Point mutations in a minibinder against the tail attachment protein

The target was the tail attachment protein: MVDFAEIADLIADTVADEGLGETVVLTTVTAGTYDPATGLTTPSTTTASVQATIEEYEGAELIAGLGAAGDKKVSIPAAQLSAAPKPTDKVTVATIVYAVVSVRTERAGGVDLLYVLQCRKA

The starting design was a 68-residue minibinder: QNFFDANLSPEEQKELLRYLIAPFVLRPYRSFDRRRRGASAEDRAAARRRYDEKIDEFEERAQRIIDA

Predicted starting complex, target first:
């Protein structure tokens, strides 16, 4: 049986090599922790710089309603992250911030291999 | 979705793995010509050779994992 954890690592390594991927920043918002010194709960953000591939949605996909013109399809090898991205996250590519419209997970053998994000300018 | 049901043969698993990675393998090649129109023919050829080397390396490593 295929070792899918090794496949996930291979996918991440391949995208990270120069010429196949681009650096993007995934920004996630998490619920804050109560601070007794201030009496406030402040949501926190975390960022992760990851290698990803970026594609445009093709005409057939646009006609089918799978994406809108100008959306980006951002594919993130899952081994780089501890959790799947969510639609509340943001993706930054070369200083441009995109909202995450949807996330699709490619999974095999109980292992996440790839997250495919539909991204739209904010 | 689980592409690798226990009923798939090793050859079918290899074909599905190649399909799963197609966005990584094909995107930089297809997009390269459009994004790098100002690049010299020499630069484009060098980038293409590097891309082909990385694809070959990926296929060799994937084969070893599948065969183990």
């Amino acid at each position: 049986m295929v070792d899918f954890a090794e496949i996930a690592d291979l996918i991440a390594d391949t995208v990270a090599d120069e010429g196949l991927g681009e650096t993007v920043v995934l920004t996630t918002v998490t619920a804050g922790t109560y601070d007794p010194a201030t009496g406030l709960t402040t949501p926190s953000t975390t960022t992760a710089s990851v290698q990803a591939t970026i594609e445009e949605y093709e005409g057939a996909e646009l006609i089918a309603g799978l994406g809108a013109a100008g959306d980006k399809k951002v594919s993130i090898p899952a081994a780089q992250l501890s959790a799947a991205p969510k639609p509340t996250d943001k993706v930054t590519v070369a200083t441009i911030v995109y909202a995450v419209v949807s996330v699709r997970t490619e999974r095999a053998g109980g292992v996440d291999l790839l997250y495919v994000l539909q991204c739209r300018k904010a | 979705q689980n592409f690798f049901d226990a009923n798939l043969s090793p050859e079918e698993q290899k074909e599905l793995l190649r399909y799963l990675i197609a966005p990584f393998v094909l995107r930089p090649y297809r997009s390269f010509d459009r994004r790098r129109r100002g690049a010299s023919a020499e630069d484009r050829a060098a980038a293409r050779r590097r891309y082909d080397e990385k694809i070959d390396e990926f296929e060799e490593r994937a084969q070893r994992i599948i065969d183990a």

All structures and outcomes described here were computed, not measured in experiments.

The first mutation was Asn2→Thr, in the binder's N-terminal loop, where the asparagine hydrogen-bonded to the backbone of target Gly109. The mutant was predicted to perform like the starting design, which remained the template, meaning the best design so far and the basis for the next mutant. Threonine only grazed target Thr105 and Glu106, so the lost hydrogen bond was probably worth little.

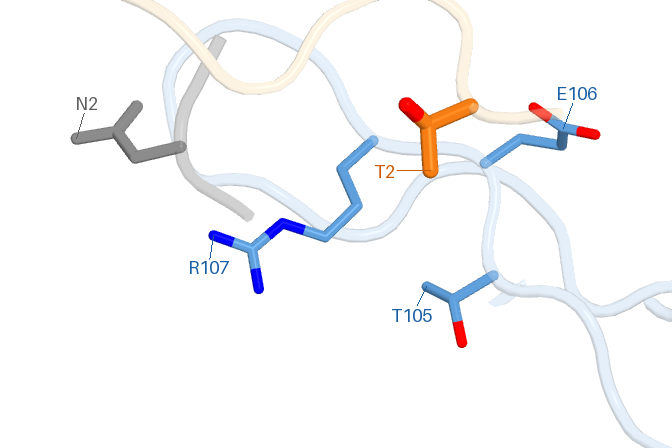
Asn2→Thr near target Thr105, Glu106 and Arg107, with the old binder laid onto the new pose, the old side chain gray, the new one orange and target residues blue. Each close-up shows one of several predicted models, with close polar atoms joined by dashes; the text counts only contacts that most of the models share.

Glu57→Arg reversed a charge in the binder's second helix, at a position with no steady target contact. The prediction placed it above the template, and it was carried forward. Arginine formed a salt bridge with target Glu18, and binder Lys54 gained a hydrogen bond to that residue's backbone, while binder Phe4 lost its contact with target Phe4. A positive charge probably suited this acidic stretch of the target better than a negative one.

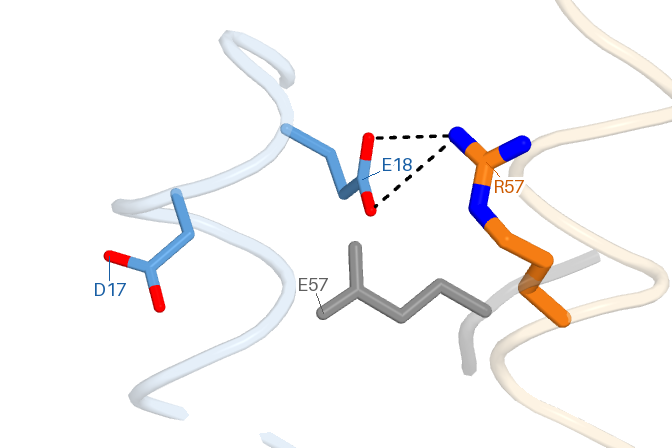
Glu57→Arg with target Asp17 and Glu18.

Ile21→Gln put a polar side chain in the first helix, where isoleucine had rested against target Ile11. With it in place, the modelled target was engaged about as well as by the template, which was kept. Glutamine made no steady contact, and binder Phe24 came away from target Leu114, suggesting that neither lost contact was essential.

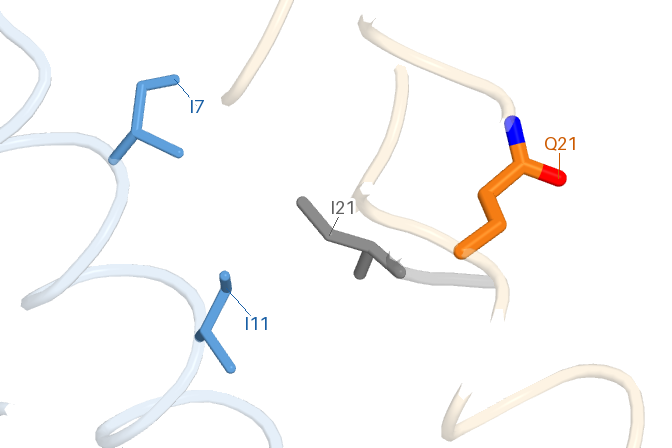
Ile21→Gln with target Ile7 and Ile11.

Phe3→Tyr added a hydroxyl to a binder loop residue that had no consistent hold on the target. The target was predicted to find this mutant an essentially unchanged partner, and the template stayed. Tyrosine brushed target Arg107, Gly109 and Gly110, apparently too lightly to matter.

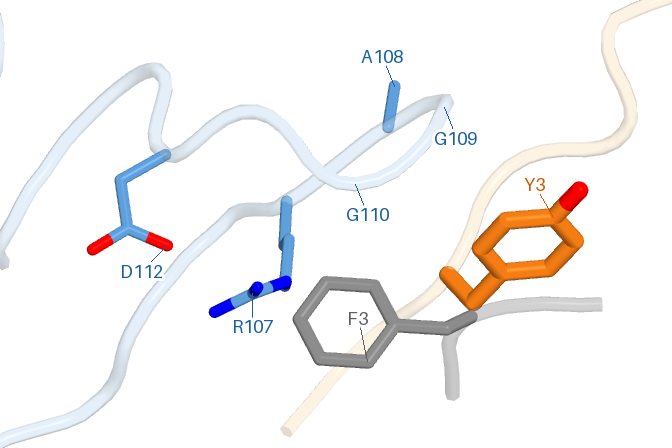
Phe3→Tyr with target Arg107, Ala108, Gly109, Gly110 and Asp112.

Leu20→Glu was tried in the first helix, where leucine lay against target Glu106. Predicted binding dropped, and the mutation was discarded. Glutamate found no stable partner and the binder shifted, bringing its Phe3 against target Glu106 and Leu113, and its Phe24 against target Glu106. Repulsion between the new carboxylate and that target glutamate was a plausible cause.

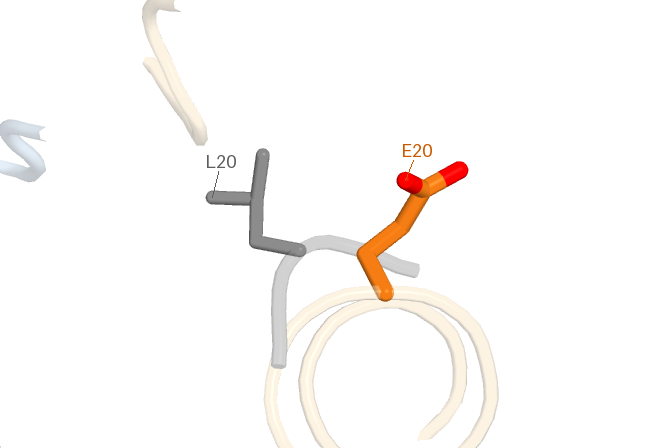
Leu20→Glu, with the old binder laid onto the new pose and no target residue near enough to draw.

Ile66→Trp enlarged a residue near the end of the second helix that contacted target Val2. The binder bearing it underperformed the template in the prediction and was set aside. It could not be placed on the target with confidence, so crowding by the large indole ring was only a possible explanation.

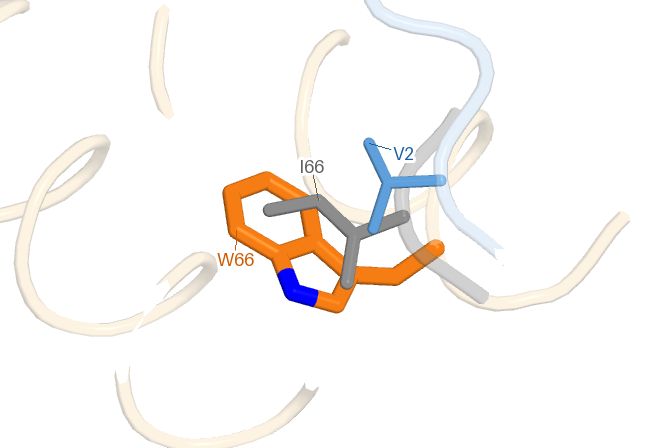
Ile66→Trp near target Val2, with the mutant laid onto the earlier design's pose.

Asp5→Val changed a binder loop residue that touched target Ala108 and hydrogen-bonded to the backbone of target Gly109. The calculation put it level with the template, which was retained. Valine leaned on target Phe4 instead, perhaps trading a polar contact for a hydrophobic one of similar value.

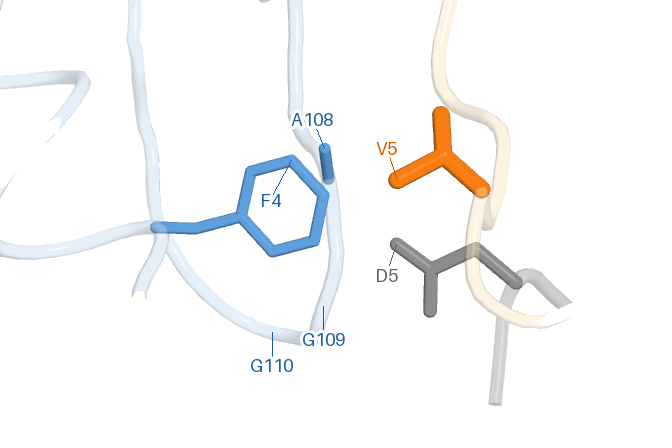
Asp5→Val with target Phe4, Ala108, Gly109 and Gly110.

Ile65→Tyr altered a second-helix residue nestled against Glu6, Ile7 and Leu10 of a target helix. With tyrosine there, predicted engagement was far worse, and the template stood. No reliable pose emerged to explain the loss, although a long aromatic side chain with a polar tip may have fitted poorly where compact isoleucine had sat.

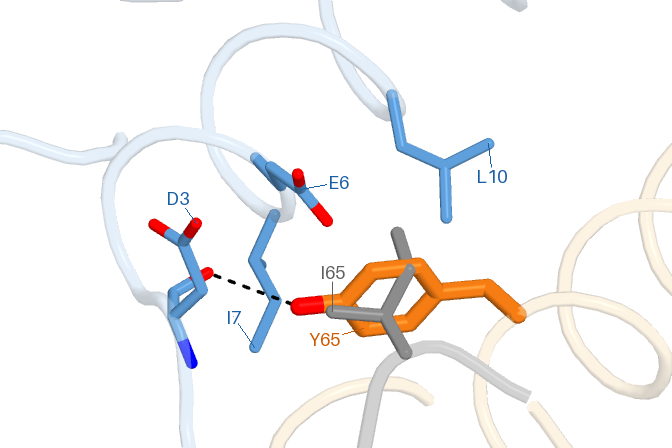
Ile65→Tyr with target Asp3, Glu6, Ile7 and Leu10.

Pro28→Leu replaced a proline within the first helix that only just reached target Leu20 and Thr53. The target was predicted to find this a far tighter partner, and it became the template, now carrying Pro28→Leu/Glu57→Arg. Leucine packed against target Leu20 and the pose shifted. Binder Leu16 met target Ala108, binder Leu17 met target Phe4, and binder Arg27 formed a salt bridge with target Glu106, while binder Ile66 eased off target Val2. Proline lacks the backbone amide hydrogen that a regular helix needs, so the gain may have come from a better-shaped helix as well as the new hydrophobic contact.

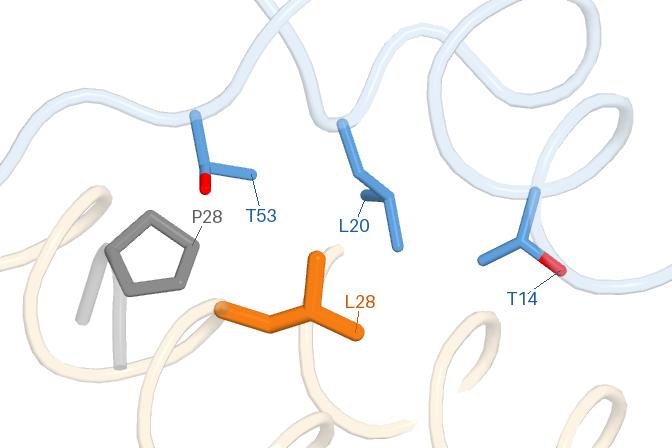
Pro28→Leu with target Thr14, Leu20 and Thr53.

Arg30→Trp was tried in the first helix, where arginine lay along target Glu55 and formed a salt bridge with it, close to the like charge of target Lys73. Modelled binding fell sharply, and the mutation was dropped. Tryptophan still touched target Glu55 but could not pair with its charge, and binder Arg27 lost its own bridge to that glutamate. The two salt bridges apparently mattered more than any relief from repulsion.

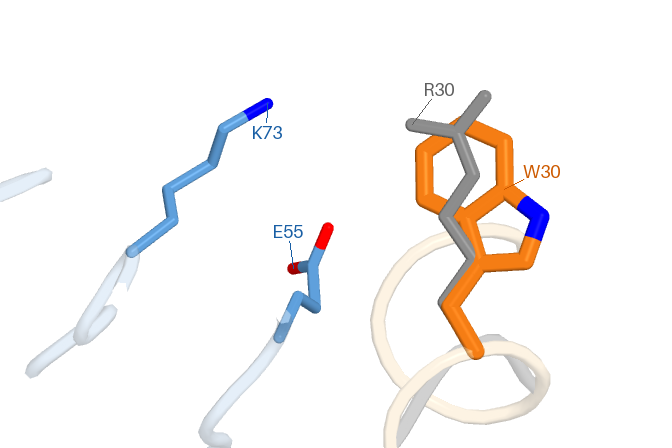
Arg30→Trp with target Glu55 and Lys73.

Ile21→Leu changed a first-helix residue that had no steady target contact in this template. The binder bearing it performed like the template in the model and was not adopted. Leucine skimmed target Ile7 and Ile11. Binder Gln13 lost its packing and backbone hydrogen bond with target Val2, and binder Leu16 left target Phe4, at little apparent cost.

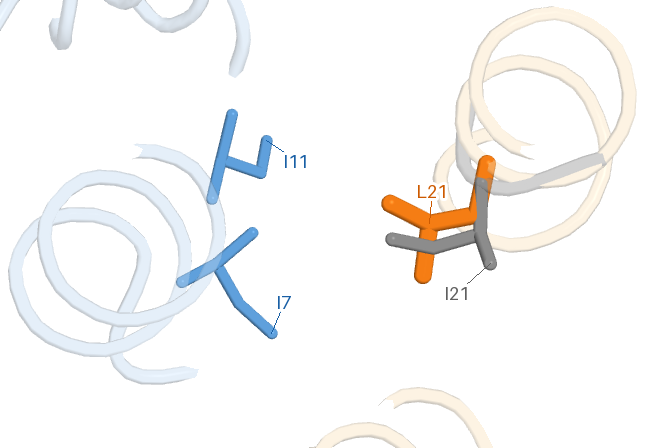
Ile21→Leu with target Ile7 and Ile11.

Ile66→Trp was made again, now in a template whose isoleucine made only glancing contact with target Val2. The prediction placed it far below the template, and it was rejected. Tryptophan packed against target Val2 and binder Leu20 reached target Phe4, but binder Gln13 and Leu16 lost the same contacts as in the preceding mutant. Because those losses had been tolerated there, the contacts did not readily explain this result.

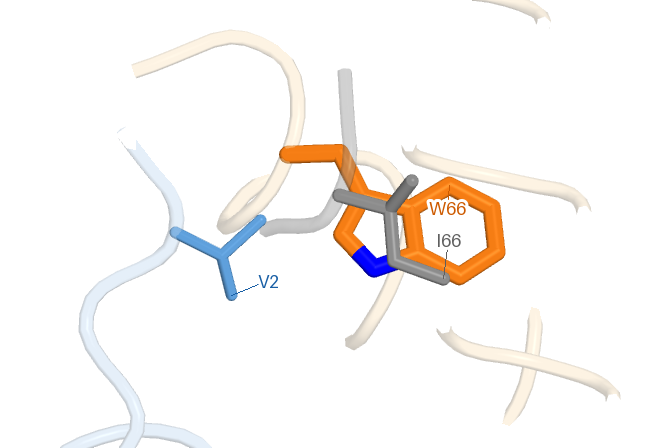
Ile66→Trp with target Val2.

Arg27→Lys shortened a first-helix side chain that lay against target Glu55 and Leu114, formed salt bridges with target Glu55 and Glu106, and sat near target Arg104. With lysine in place, the target was engaged about equally well in the model, so the template kept arginine. Lysine retained the packing and the bridge to target Glu55, lost the other bridge, and hydrogen-bonded to target Ser75, with the like charges of target Lys73 and Arg104 nearby. Binder Leu16 again left target Phe4. Either long, positive side chain seemed able to serve here.

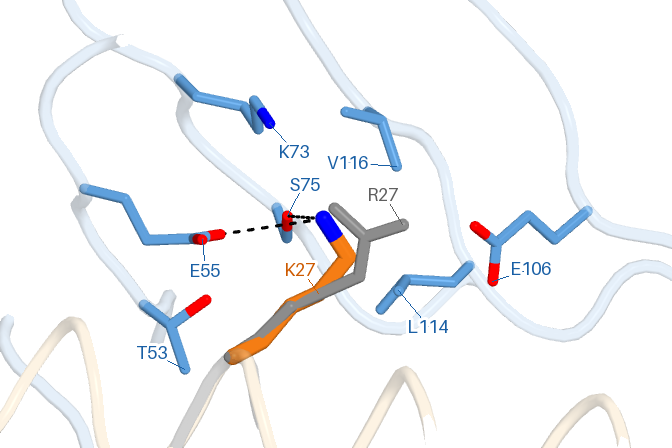
Arg27→Lys with target Glu55, Lys73, Ser75, Glu106 and Leu114.

Phe4→Trp enlarged a binder loop residue that by then had no steady contact. The target was expected to find it much the same partner, and the template was unchanged. Tryptophan also stayed clear of the target. Binder Asp5 gained hydrogen bonds to the backbone of target Gly109 and Gly110, perhaps offsetting the release of target Val2 by binder Gln13 and of target Phe4 by binder Leu16.

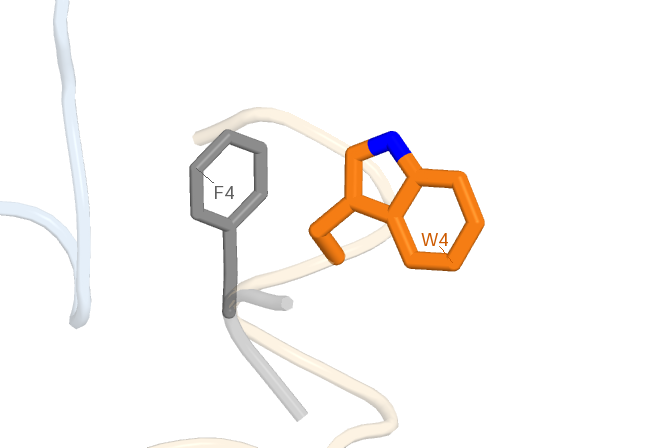
Phe4→Trp, with the old binder laid onto the new pose and no target residue within drawing range.

Leu17→Arg was tried in the first helix, where leucine sat against target Val2, Phe4 and Ile7. Computed binding dropped steeply, and the template was kept. The mutant's pose was too uncertain to interpret, but a long, charged side chain was probably a poor match for this hydrophobic patch.

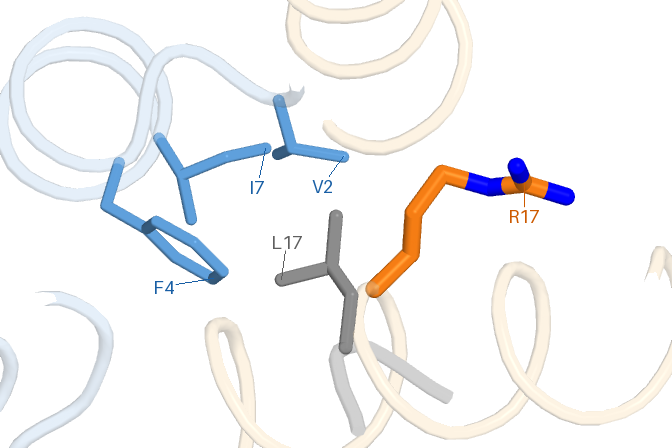
Leu17→Arg near target Val2, Phe4 and Ile7, with the mutant laid onto the earlier design's pose.

Leu17→Ala trimmed the same leucine, facing the same three target residues, to a methyl group. The binder bearing it was predicted to outperform the template and took its place. Alanine kept only the contact with target Phe4, so added packing could not explain the gain. Taken with the arginine result, this suggested that the site preferred a small, nonpolar residue, which may have let the helix settle more comfortably. Alanine's strong tendency to form helices could also have helped.

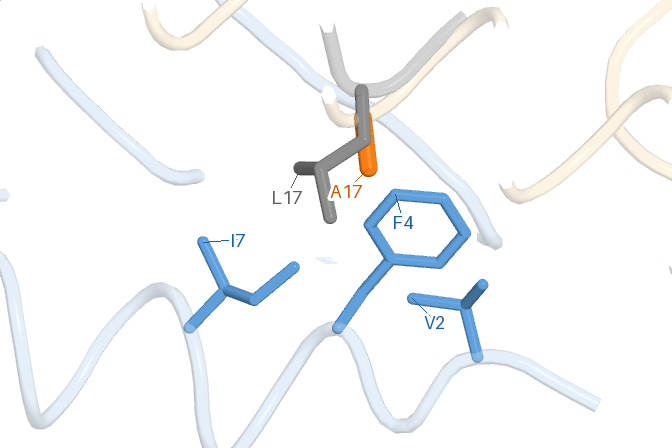
Leu17→Ala with target Val2, Phe4 and Ile7.

Arg34→Tyr changed a residue late in the first helix that formed a salt bridge with target Glu22 and lay across target Ile54, Glu55 and Glu56. The calculation ranked it far below the template, and it was discarded. Tyrosine still touched target Ile54 and Glu56, but the bridge vanished, as did the one from binder Arg35 to target Glu22. Binder Tyr51 lost its hydrogen bond to the backbone of target Leu20 and binder Gln13 left target Phe4, although binder Phe24 reached target Leu114. As at binder position 30, an aromatic ring seemed unable to replace a positive charge on an acidic surface.

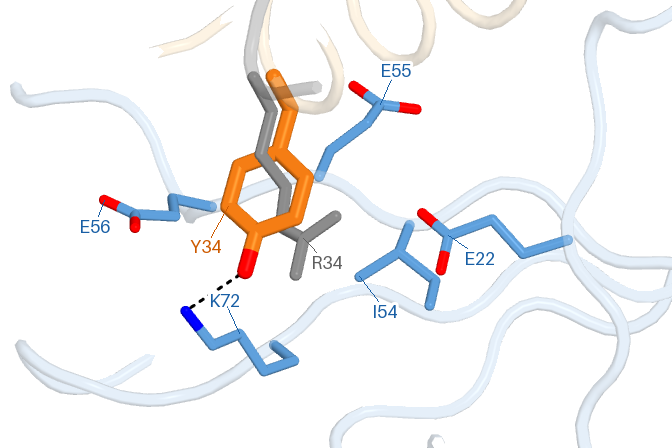
Arg34→Tyr with target Glu22, Ile54, Glu55, Glu56 and Lys72.

Leu20→Asp placed a short acidic side chain in the first helix, where leucine now lightly touched target Ala108 and Leu113. With it in place, predicted engagement was worse, and the template stayed. Aspartate packed against both residues and binder Ile66 regained target Val2, while binder Tyr51 lost its hydrogen bond to target Leu20. As with glutamate at this position, the negative charge was the likely problem, since carboxylates are costly to shield from water against nonpolar groups.

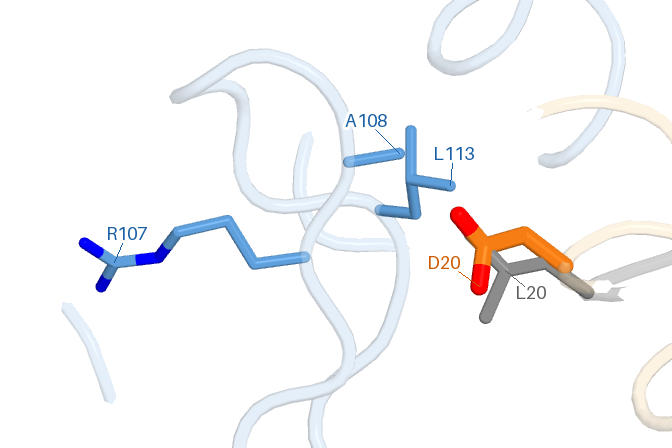
Leu20→Asp with target Arg107, Ala108 and Leu113.

The best design overall carried Leu17→Ala/Pro28→Leu/Glu57→Arg, had a confidently modelled interface, and was predicted to bind far better than the start. Its sequence was: QNFFDANLSPEEQKELARYLIAPFVLRLYRSFDRRRRGASAEDRAAARRRYDEKIDRFEERAQRIIDA

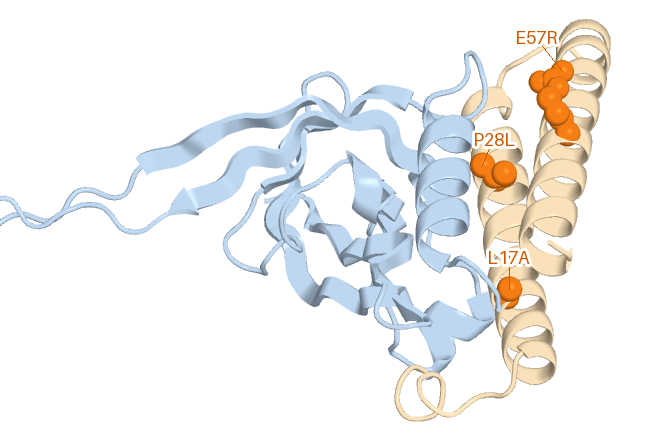
The whole final complex, with the target pale blue, the binder pale orange and the side chains that differ from the start as orange spheres.

The predictions favored a binder that covered the target's N-terminal hydrophobic surface with side chains of suitable size. In the final model, binder Phe24, Phe58 and Ile65 together covered target Ile7, Leu10, Ile11 and Val15, binder Leu16 and Ala17 met target Phe4, and binder Tyr51 rested on target Leu20. Among the binder positions tested, 17 did best with alanine, 28 with leucine in place of proline, and 65 and 66 with isoleucine.

They also favored positive charge facing the target's glutamates. Binder Arg27 and Arg30 paired with target Glu55, binder Arg34 and Arg35 with target Glu22, and binder Arg37 with target Glu56, and lysine served about as well at position 27. Arginine at binder position 57 helped when introduced, although its bridge to target Glu18 was not among the final model's main contacts.

The binder substitutions that the predictions disfavored were acidic residues at 20, arginine at 17, and the bulky aromatics tried at 30, 34, 65 and 66. Those tried at loop positions 2 to 5 and at position 21 made little predicted difference.